# Tuning an antibody Fv against a bacterial monooxygenase

The target is an antibiotic biosynthesis monooxygenase from Alphaproteobacteria: MILERALITVKPGQAEAFKAAFALARPHIEGSKGCRKVEMRPGIENPEDFLLLVWWDMLEDHTVGFRQSDAFTQWRAILGPLFAAPPAVVHHEEPL

The starting Fv is: VH: QVQLVQSGAEVKKPGASVKVSCRASGYTFTKHITSWVRQAPGQGLEWMGWIEATNGEADYSQKLQGRVTMTTDTSTNTVYMELRTLQSDDTAVYYCARLTYRVEDGNIIIEFDVWGQGTTVTVSS VL: DVVMTQSPLSLPVTLGQPASISCRSSQSVDESLPLNDLNWFQQGPGQSPRRLIYKVSNRDSGVPDRFSGSGSGTDFTLKISRVEAEDVGVYYCMQLKLLRWTFGGGTKVEIK

A model of the two together, with the target as the first chain:
Amino acid sequence: MILERALITVKPGQAEAFKAAFALARPHIEGSKGCRKVEMRPGIENPEDFLLLVWWDMLEDHTVGFRQSDAFTQWRAILGPLFAAPPAVVHHEEPL
Amino acid sequence: QVQLVQSGAEVKKPGASVKVSCRASGYTFTKHITSWVRQAPGQGLEWMGWIEATNGEADYSQKLQGRVTMTTDTSTNTVYMELRTLQSDDTAVYYCARLTYRVEDGNIIIEFDVWGQGTTVTVSS
Amino acid sequence: DVVMTQSPLSLPVTLGQPASISCRSSQSVDESLPLNDLNWFQQGPGQSPRRLIYKVSNRDSGVPDRFSGSGSGTDFTLKISRVEAEDVGVYYCMQLKLLRWTFGGGTKVEIK
Repeated sequence: MILERALITVKPGQAEAFKAAFALARPHIEGSKGCRKVEMRPGIENPEDFLLLVWWDMLEDHTVGFRQSDAFTQWRAILGPLFAAPPAVVHHEEPL
Repeated sequence: QVQLVQSGAEVKKPGASVKVSCRASGYTFTKHITSWVRQAPGQGLEWMGWIEATNGEADYSQKLQGRVTMTTDTSTNTVYMELRTLQSDDTAVYYCARLTYRVEDGNIIIEFDVWGQGTTVTVSS
Repeated sequence: DVVMTQSPLSLPVTLGQPASISCRSSQSVDESLPLNDLNWFQQGPGQSPRRLIYKVSNRDSGVPDRFSGSGSGTDFTLKISRVEAEDVGVYYCMQLKLLRWTFGGGTKVEIK
């Protein structure tokens, strides 16, 4: 199981719009093959920063499967207009 | 065939609760949001709230916050709307509707594309 | 929440004549924001509501070009250039902000 971690900064004043847009976008990623869990966490120090955590069965379920799907097209269409910058995405192995 | 089928009419006394069901068919229920709208006799439409089928998260109108609860059952593709502490001005036809969207020039265009048939709830002493 | 006020409440119109319906919001509607919207709906007798206009002025698919929307800020208008018998019903404006909706009280259009 692989953990995707994405740091998302939204445009100034758009934190509440981003939370609403995530309600529309969430089904697309949660319904993707190999996706086990999705969490979106608003930042405390900066409410316009968000932490996305996604648990995948395999790395390629995210980096190939989801990224090449119609679901990803919808995900980007909904959330993309609200990003201040490209999300910073990395992956982590299982916990020690 | 995309369909939303609601439970039958209800008559309630003030102070009671009502729970209306809305069963979805013909689409992937877990990929959509279901909204609830009501219409009192001789009055306009009123949005009540919506619920995500994927996780059961909901948002409610400010007017109804605290009195309304929406839930889902993904094994039966059904949304429930419960309204508590009923008053006479809660007499209305209650509709569930599927929320859909499209993207147009960086905008998200949202609509209720499929409606249930409506459920009449009458609150009388 | 935003309050939407429509006028008139009742609008009897002679067949073939124009109709105009006003909608005022308690807060400015900025439809340039991705999730914000100002819609017009039509509800015929015994029917579910049907959207006519989105983003203030765009006609929805299958909506006749005799329907037009306009306005900005807090003041919005729906016009029917020539009322036909099938246009009888109640018309609602609706604003959308952050996935929260509010409707106007409705305008009943009828042929006199």

The site is mostly helical, spanning target residues Q14 to E30 and Q74 to L82. A20, A21, A23, L24, P27 and I78 offer nonpolar surface, with polar R26, H28 and E30 nearby.

Binder residues are marked VH or VL, and unmarked residues belong to the target. Numbering is sequential along each chain. All structures and effects here are a model's predictions, unverified by experiment.

## 1. CDR-H1 and CDR-H3

Problem: Does the VH I33->P/Y101->F variant weaken or strengthen association with the target?

Solution: It is predicted to weaken it greatly, and the model cannot place the Fv reliably. In the starting design, VH I33 rests on A23 and L24, while VH Y101 hydrogen-bonds to H28 and Q74. Proline may distort its loop and phenylalanine lacks the hydroxyl, so either could be responsible.

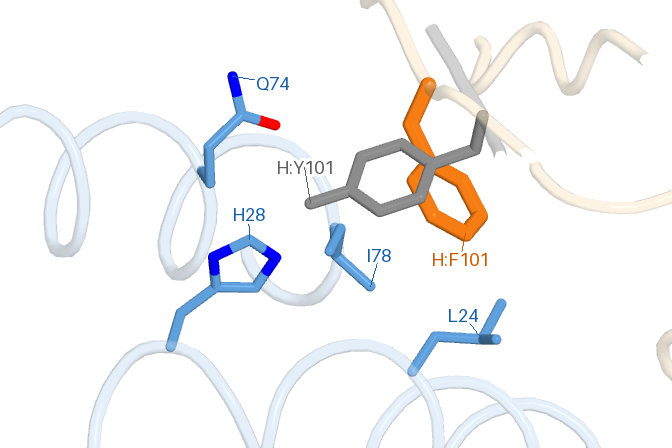
VH Y101->F near L24, H28, Q74 and I78, with the old side chain gray, the new one orange and the target blue. Each close-up shows one of several predicted models, with close polar atoms joined by dashes; only those that persist from model to model count as bonds in the text.

## 2. CDR-H2 and CDR-H3

Problem: Does VH T54->S/E111->N cost us anything in binding?

Solution: No, it gains predicted binding and becomes the best design so far. VH S54 keeps threonine's hydrogen bond to E30 but leaves P27. VH Y101 and VH I108 settle onto L24, though the tyrosine's bond to Q74 goes. VH 111 has no steady contact either way, and the credit cannot be divided.

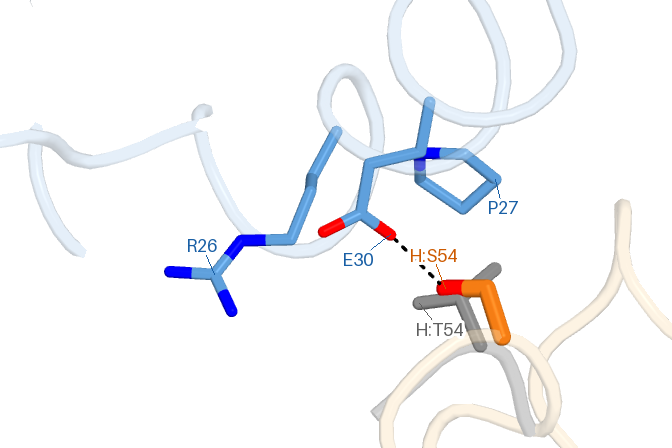
VH T54->S beside R26, P27 and E30.

## 3. CDR-H3, CDR-L1 and CDR-L3

Problem: How would binding shift if the binder took on VH I110->W with VL L35->V/L98->N?

Solution: It would likely weaken sharply, with no dependable pose. VL L35 had covered A20 and A21, and VL L98 had lain against E16 and A17. Shorter or polar replacements may cover this patch poorly, while tryptophan could crowd a position that only grazed L24.

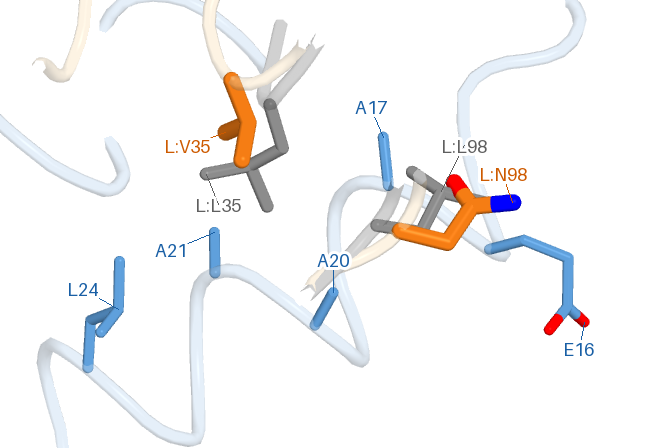
VL L35->V/L98->N laid onto the earlier pose, near E16, A17, A20 and A21.

## 4. CDR-H2

Problem: Does VH E52->K weaken or strengthen the association?

Solution: It weakens it in the model. Lysine keeps glutamate's contact with A23 and adds P27, but brings a positive charge close to R26. Repulsion is a plausible cause, along with the loss of VH S54's hydrogen bond to E30.

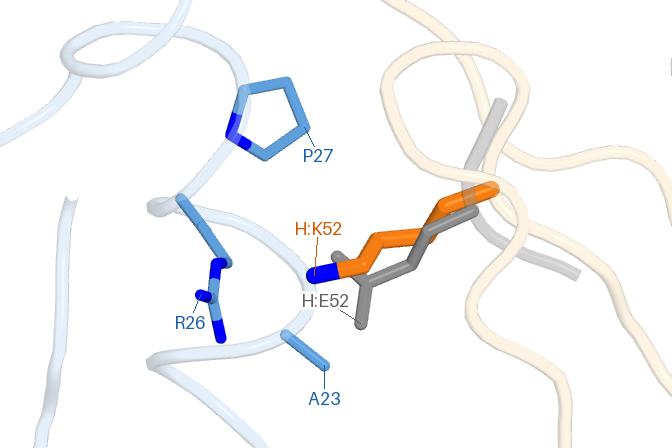
VH E52->K beside A23, R26 and P27.

## 5. CDR-H1, CDR-H3 and CDR-L1

Problem: Does VH I33->F/Y101->F with VL L33->D cost us any binding?

Solution: Yes, much of the predicted binding is lost, and the pose becomes uncertain. A ring at VH 33 may be too bulky against A23, VH 101 again loses its hydroxyl, and aspartate puts a charge where VL L33 brushed Q14. Their effects cannot be separated.

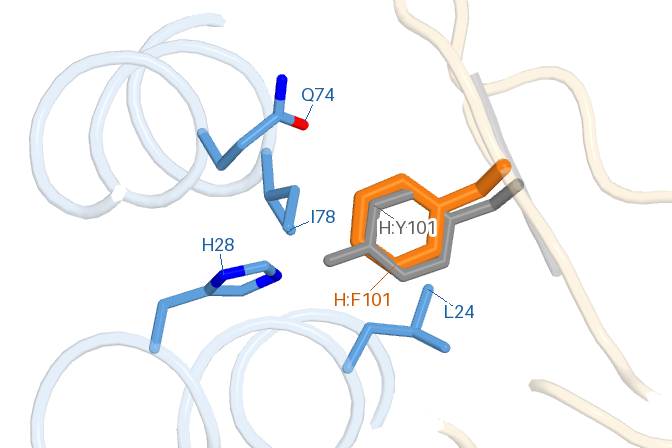
VH Y101->F near L24, H28, Q74 and I78.

## 6. CDR-H3

Problem: How would binding shift with VH Y101->F alone?

Solution: It would probably weaken. The ring still lies against L24 and I78, but now touches H28 without a hydrogen bond, and VH I108 slips off L24. The hydroxyl therefore seems useful. The drop is milder than in designs 1 and 5, suggesting their other substitutions also hurt.

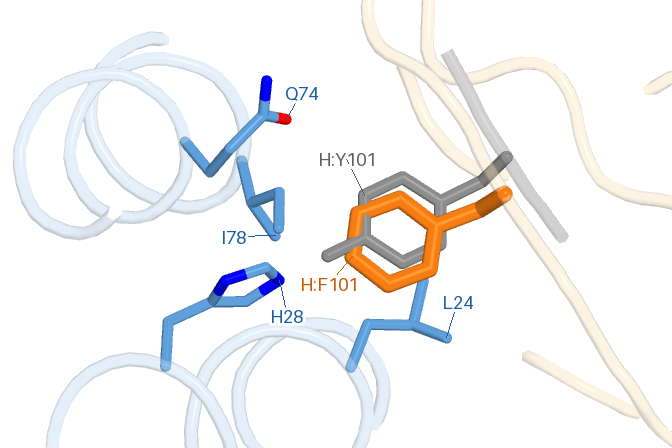
VH Y101->F among L24, H28, Q74 and I78.

## 7. CDR-H1

Problem: Does VH K31->L weaken or strengthen the association?

Solution: It is predicted to strengthen it, giving a new best design so far. Lysine only skimmed P27, whereas leucine nestles against P27 and H28, whose rings probably suit a nonpolar partner. VH E52 and VH S54 also close onto P27, and VL P34 reaches A17.

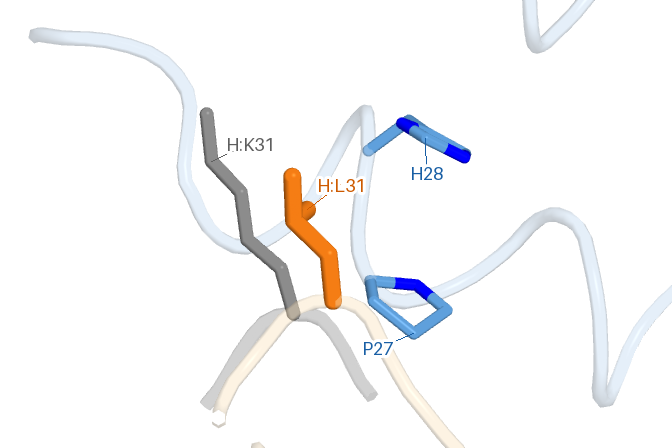
VH K31->L beside P27 and H28.

## 8. CDR-H3 and CDR-L3

Problem: Does VH G106->N with VL K97->R cost us anything?

Solution: No cost; predicted binding holds about level, and we keep design 7. Asparagine rests on P81, which glycine hardly reached, while VL 97 makes no lasting contact either way. VH V103 gains I78 and VL P34 loses A17, so the changes may offset each other.

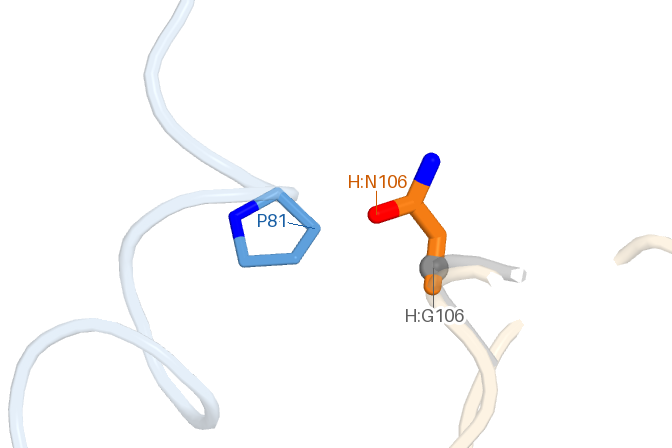
VH G106->N beside P81.

## 9. All three VH loops

Problem: How would binding respond to VH I33->L/A53->P/G106->N?

Solution: It would probably not shift, so design 7 stays. VH L33 meets L24 more fully than isoleucine did, VH N106 meets P81, and VH 53 remains out of contact. VH E52 forms a salt bridge with R26 but nears the like-charged E30, and VH S54 leaves P27, perhaps cancelling any gain.

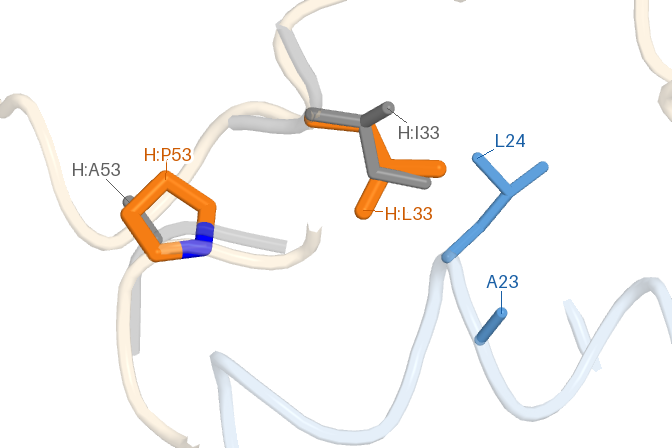
VH I33->L/A53->P with A23 and L24.

## 10. CDR-H2, CDR-H3 and CDR-L1

Problem: Does VH N55->S/I110->V with VL N36->A weaken or strengthen the association?

Solution: It strengthens the modelled association and becomes the best design so far. VH 55 trades a hydrogen bond to E30 for contact with R26, while VH V110 and VL A36 have no steady partners. VH I33 settles on A23, but VH S54 leaves P27 and VH E52 nears E30. These mixed changes do not clearly explain the gain.

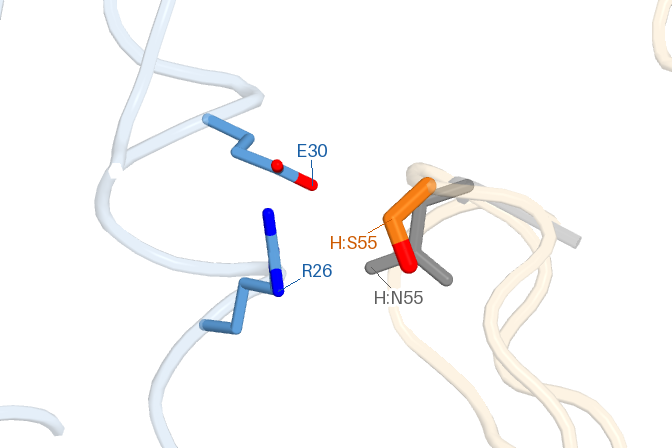
VH N55->S beside R26 and E30.

## 11. CDR-H1 and CDR-H3

Problem: Does VH H32->Y/N107->L cost us any binding?

Solution: No, computed binding is essentially unchanged, and we keep design 10. Neither position engages the target steadily before or after, so the added nonpolar surface presumably has nothing to cover.

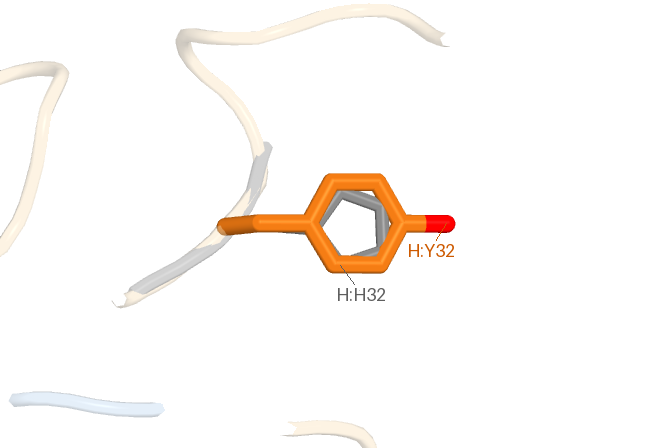
VH H32->Y, with no target residue close enough to draw.

## 12. CDR-H2 and CDR-L3

Problem: How would binding shift with VH S54->R and VL L99->G?

Solution: It would likely weaken a great deal. Despite its opposite charge, arginine merely leans on E30, losing serine's hydrogen bond. Glycine removes the side chain that covered A20 and L24. VH I108 also leaves L24, and VL P34 slides from Q14 and A17 to P81. VH I33 picks up L24 and VL L33 picks up Q14, apparently without compensating. Either substitution could drive the loss.

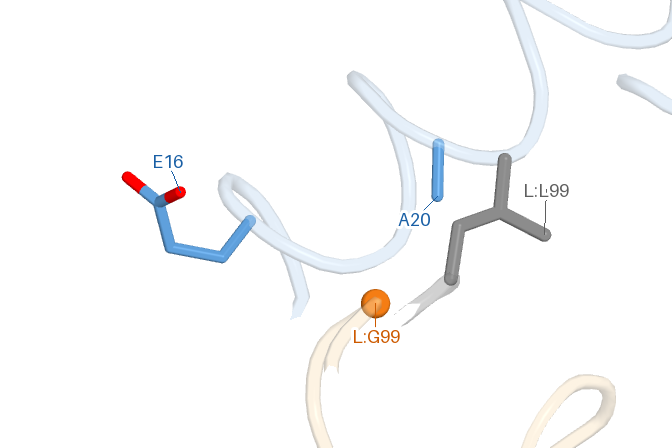
VL L99->G near E16 and A20, with the old binder laid onto the new pose.

## 13. CDR-H2

Problem: Does VH A53->P alone weaken or strengthen the association?

Solution: It is predicted to strengthen it, making this the best design so far. Neither residue holds a contact with the target, but neighboring VH S54 returns to P27. Proline restricts the backbone and may steady the loop. Design 9 carried it without benefit, so the surrounding sequence seems to matter.

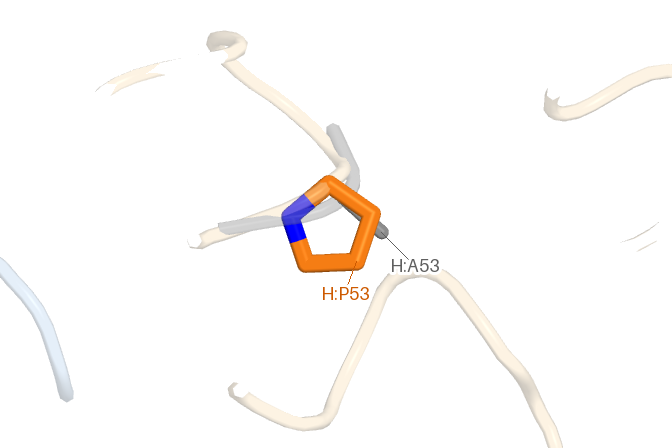
VH A53->P, with no target residue near enough to show.

## 14. CDR-H2 and CDR-H3

Problem: Does VH W50->F/I108->F cost us anything?

Solution: Yes, predicted binding is lost. The smaller ring at VH 50 no longer reaches A23, and VH E57 loses its salt bridge with R26. VH F108 keeps isoleucine's contacts with L24 and I78, which casts suspicion on VH 50 without isolating it.

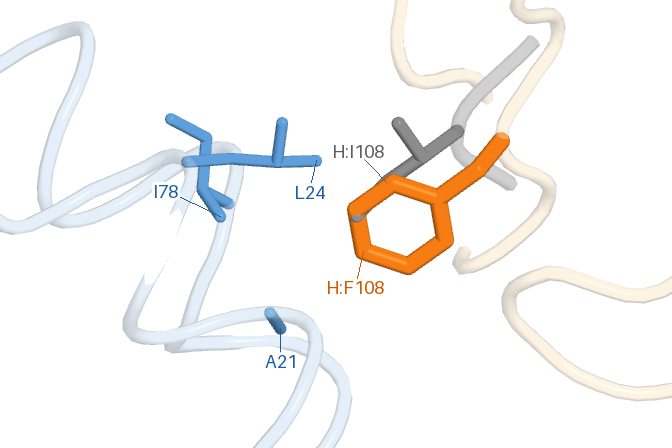
VH I108->F beside A21, L24 and I78.

## 15. CDR-H1 and CDR-H3

Problem: How would binding shift with VH H32->Y/I33->L/G106->N?

Solution: It would probably stay about the same, so we keep design 13. VH L33 adds L24 to its contact with A23, VH N106 meets P81, and VH Y32 finds no partner. Meanwhile VH I108 leaves L24 and VH S54 leaves P27, which looks like an even trade.

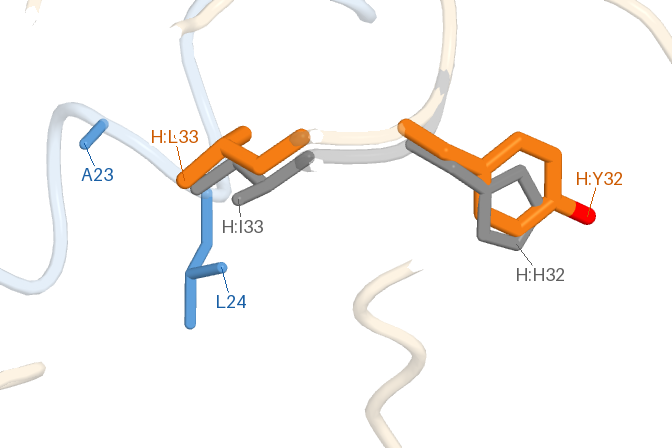
VH H32->Y/I33->L with A23 and L24.

## 16. All three VH loops

Problem: Does VH L31->Y/S55->N/G106->N weaken or strengthen the association?

Solution: It is predicted to weaken it severely, leaving no trustworthy pose. Earlier designs accommodated both asparagines, at VH 55 by R26 and E30 and at VH 106 by P81. The likeliest suspect is thus tyrosine, perhaps too large for leucine's place against P27 and H28, though it is not tested alone.

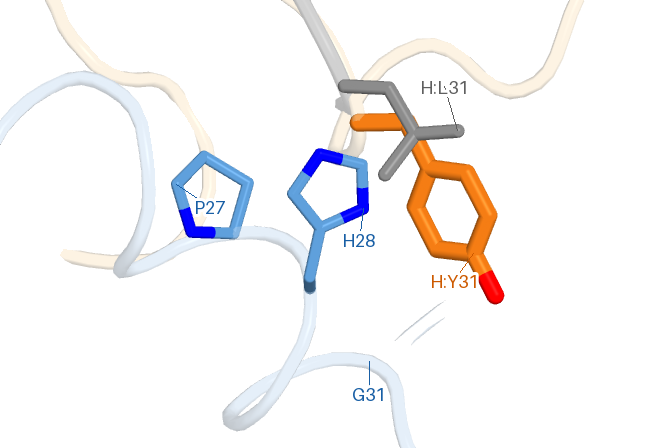
VH L31->Y beside P27, H28 and G31.

## What this target wants

The best overall is design 13, carrying VH K31->L/A53->P/T54->S/N55->S/I110->V/E111->N and VL N36->A. It has a confidently modelled interface and far better predicted binding than the start.

Its sequence is: VH: QVQLVQSGAEVKKPGASVKVSCRASGYTFTLHITSWVRQAPGQGLEWMGWIEPSSGEADYSQKLQGRVTMTTDTSTNTVYMELRTLQSDDTAVYYCARLTYRVEDGNIIVNFDVWGQGTTVTVSS VL: DVVMTQSPLSLPVTLGQPASISCRSSQSVDESLPLADLNWFQQGPGQSPRRLIYKVSNRDSGVPDRFSGSGSGTDFTLKISRVEAEDVGVYYCMQLKLLRWTFGGGTKVEIK

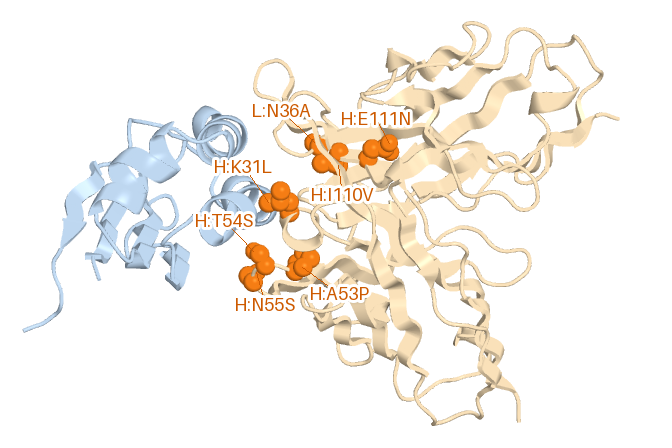
The final complex, with the target pale blue, the binder pale orange and side chains that differ from the start as orange spheres.

The predictions favor nonpolar cover for the target's helices: VH L31 on P27 and H28, VH W50 and VH I33 on A23, VH V103 on A77, and VH I108 on L24 and I78. Leucine also appears acceptable at VH 33. VL L35, VL L98 and VL L99 cover the patch from E16 to L24, with VL P34 reaching L82.

Among polar contacts, they favor tyrosine at VH 101 for H28, a small hydroxyl-bearing residue at VH 54 for E30, and acidic VH E57 facing R26, with proline at VH 53 possibly bracing that loop.

They disfavor a positive charge at VH 52 and losing the VH 101 hydroxyl. On the weaker evidence of combined substitutions, also avoid aromatics at VH 31 or VH 33, proline at VH 33, arginine at VH 54, and shrinking VH W50 or the VL leucines on that patch.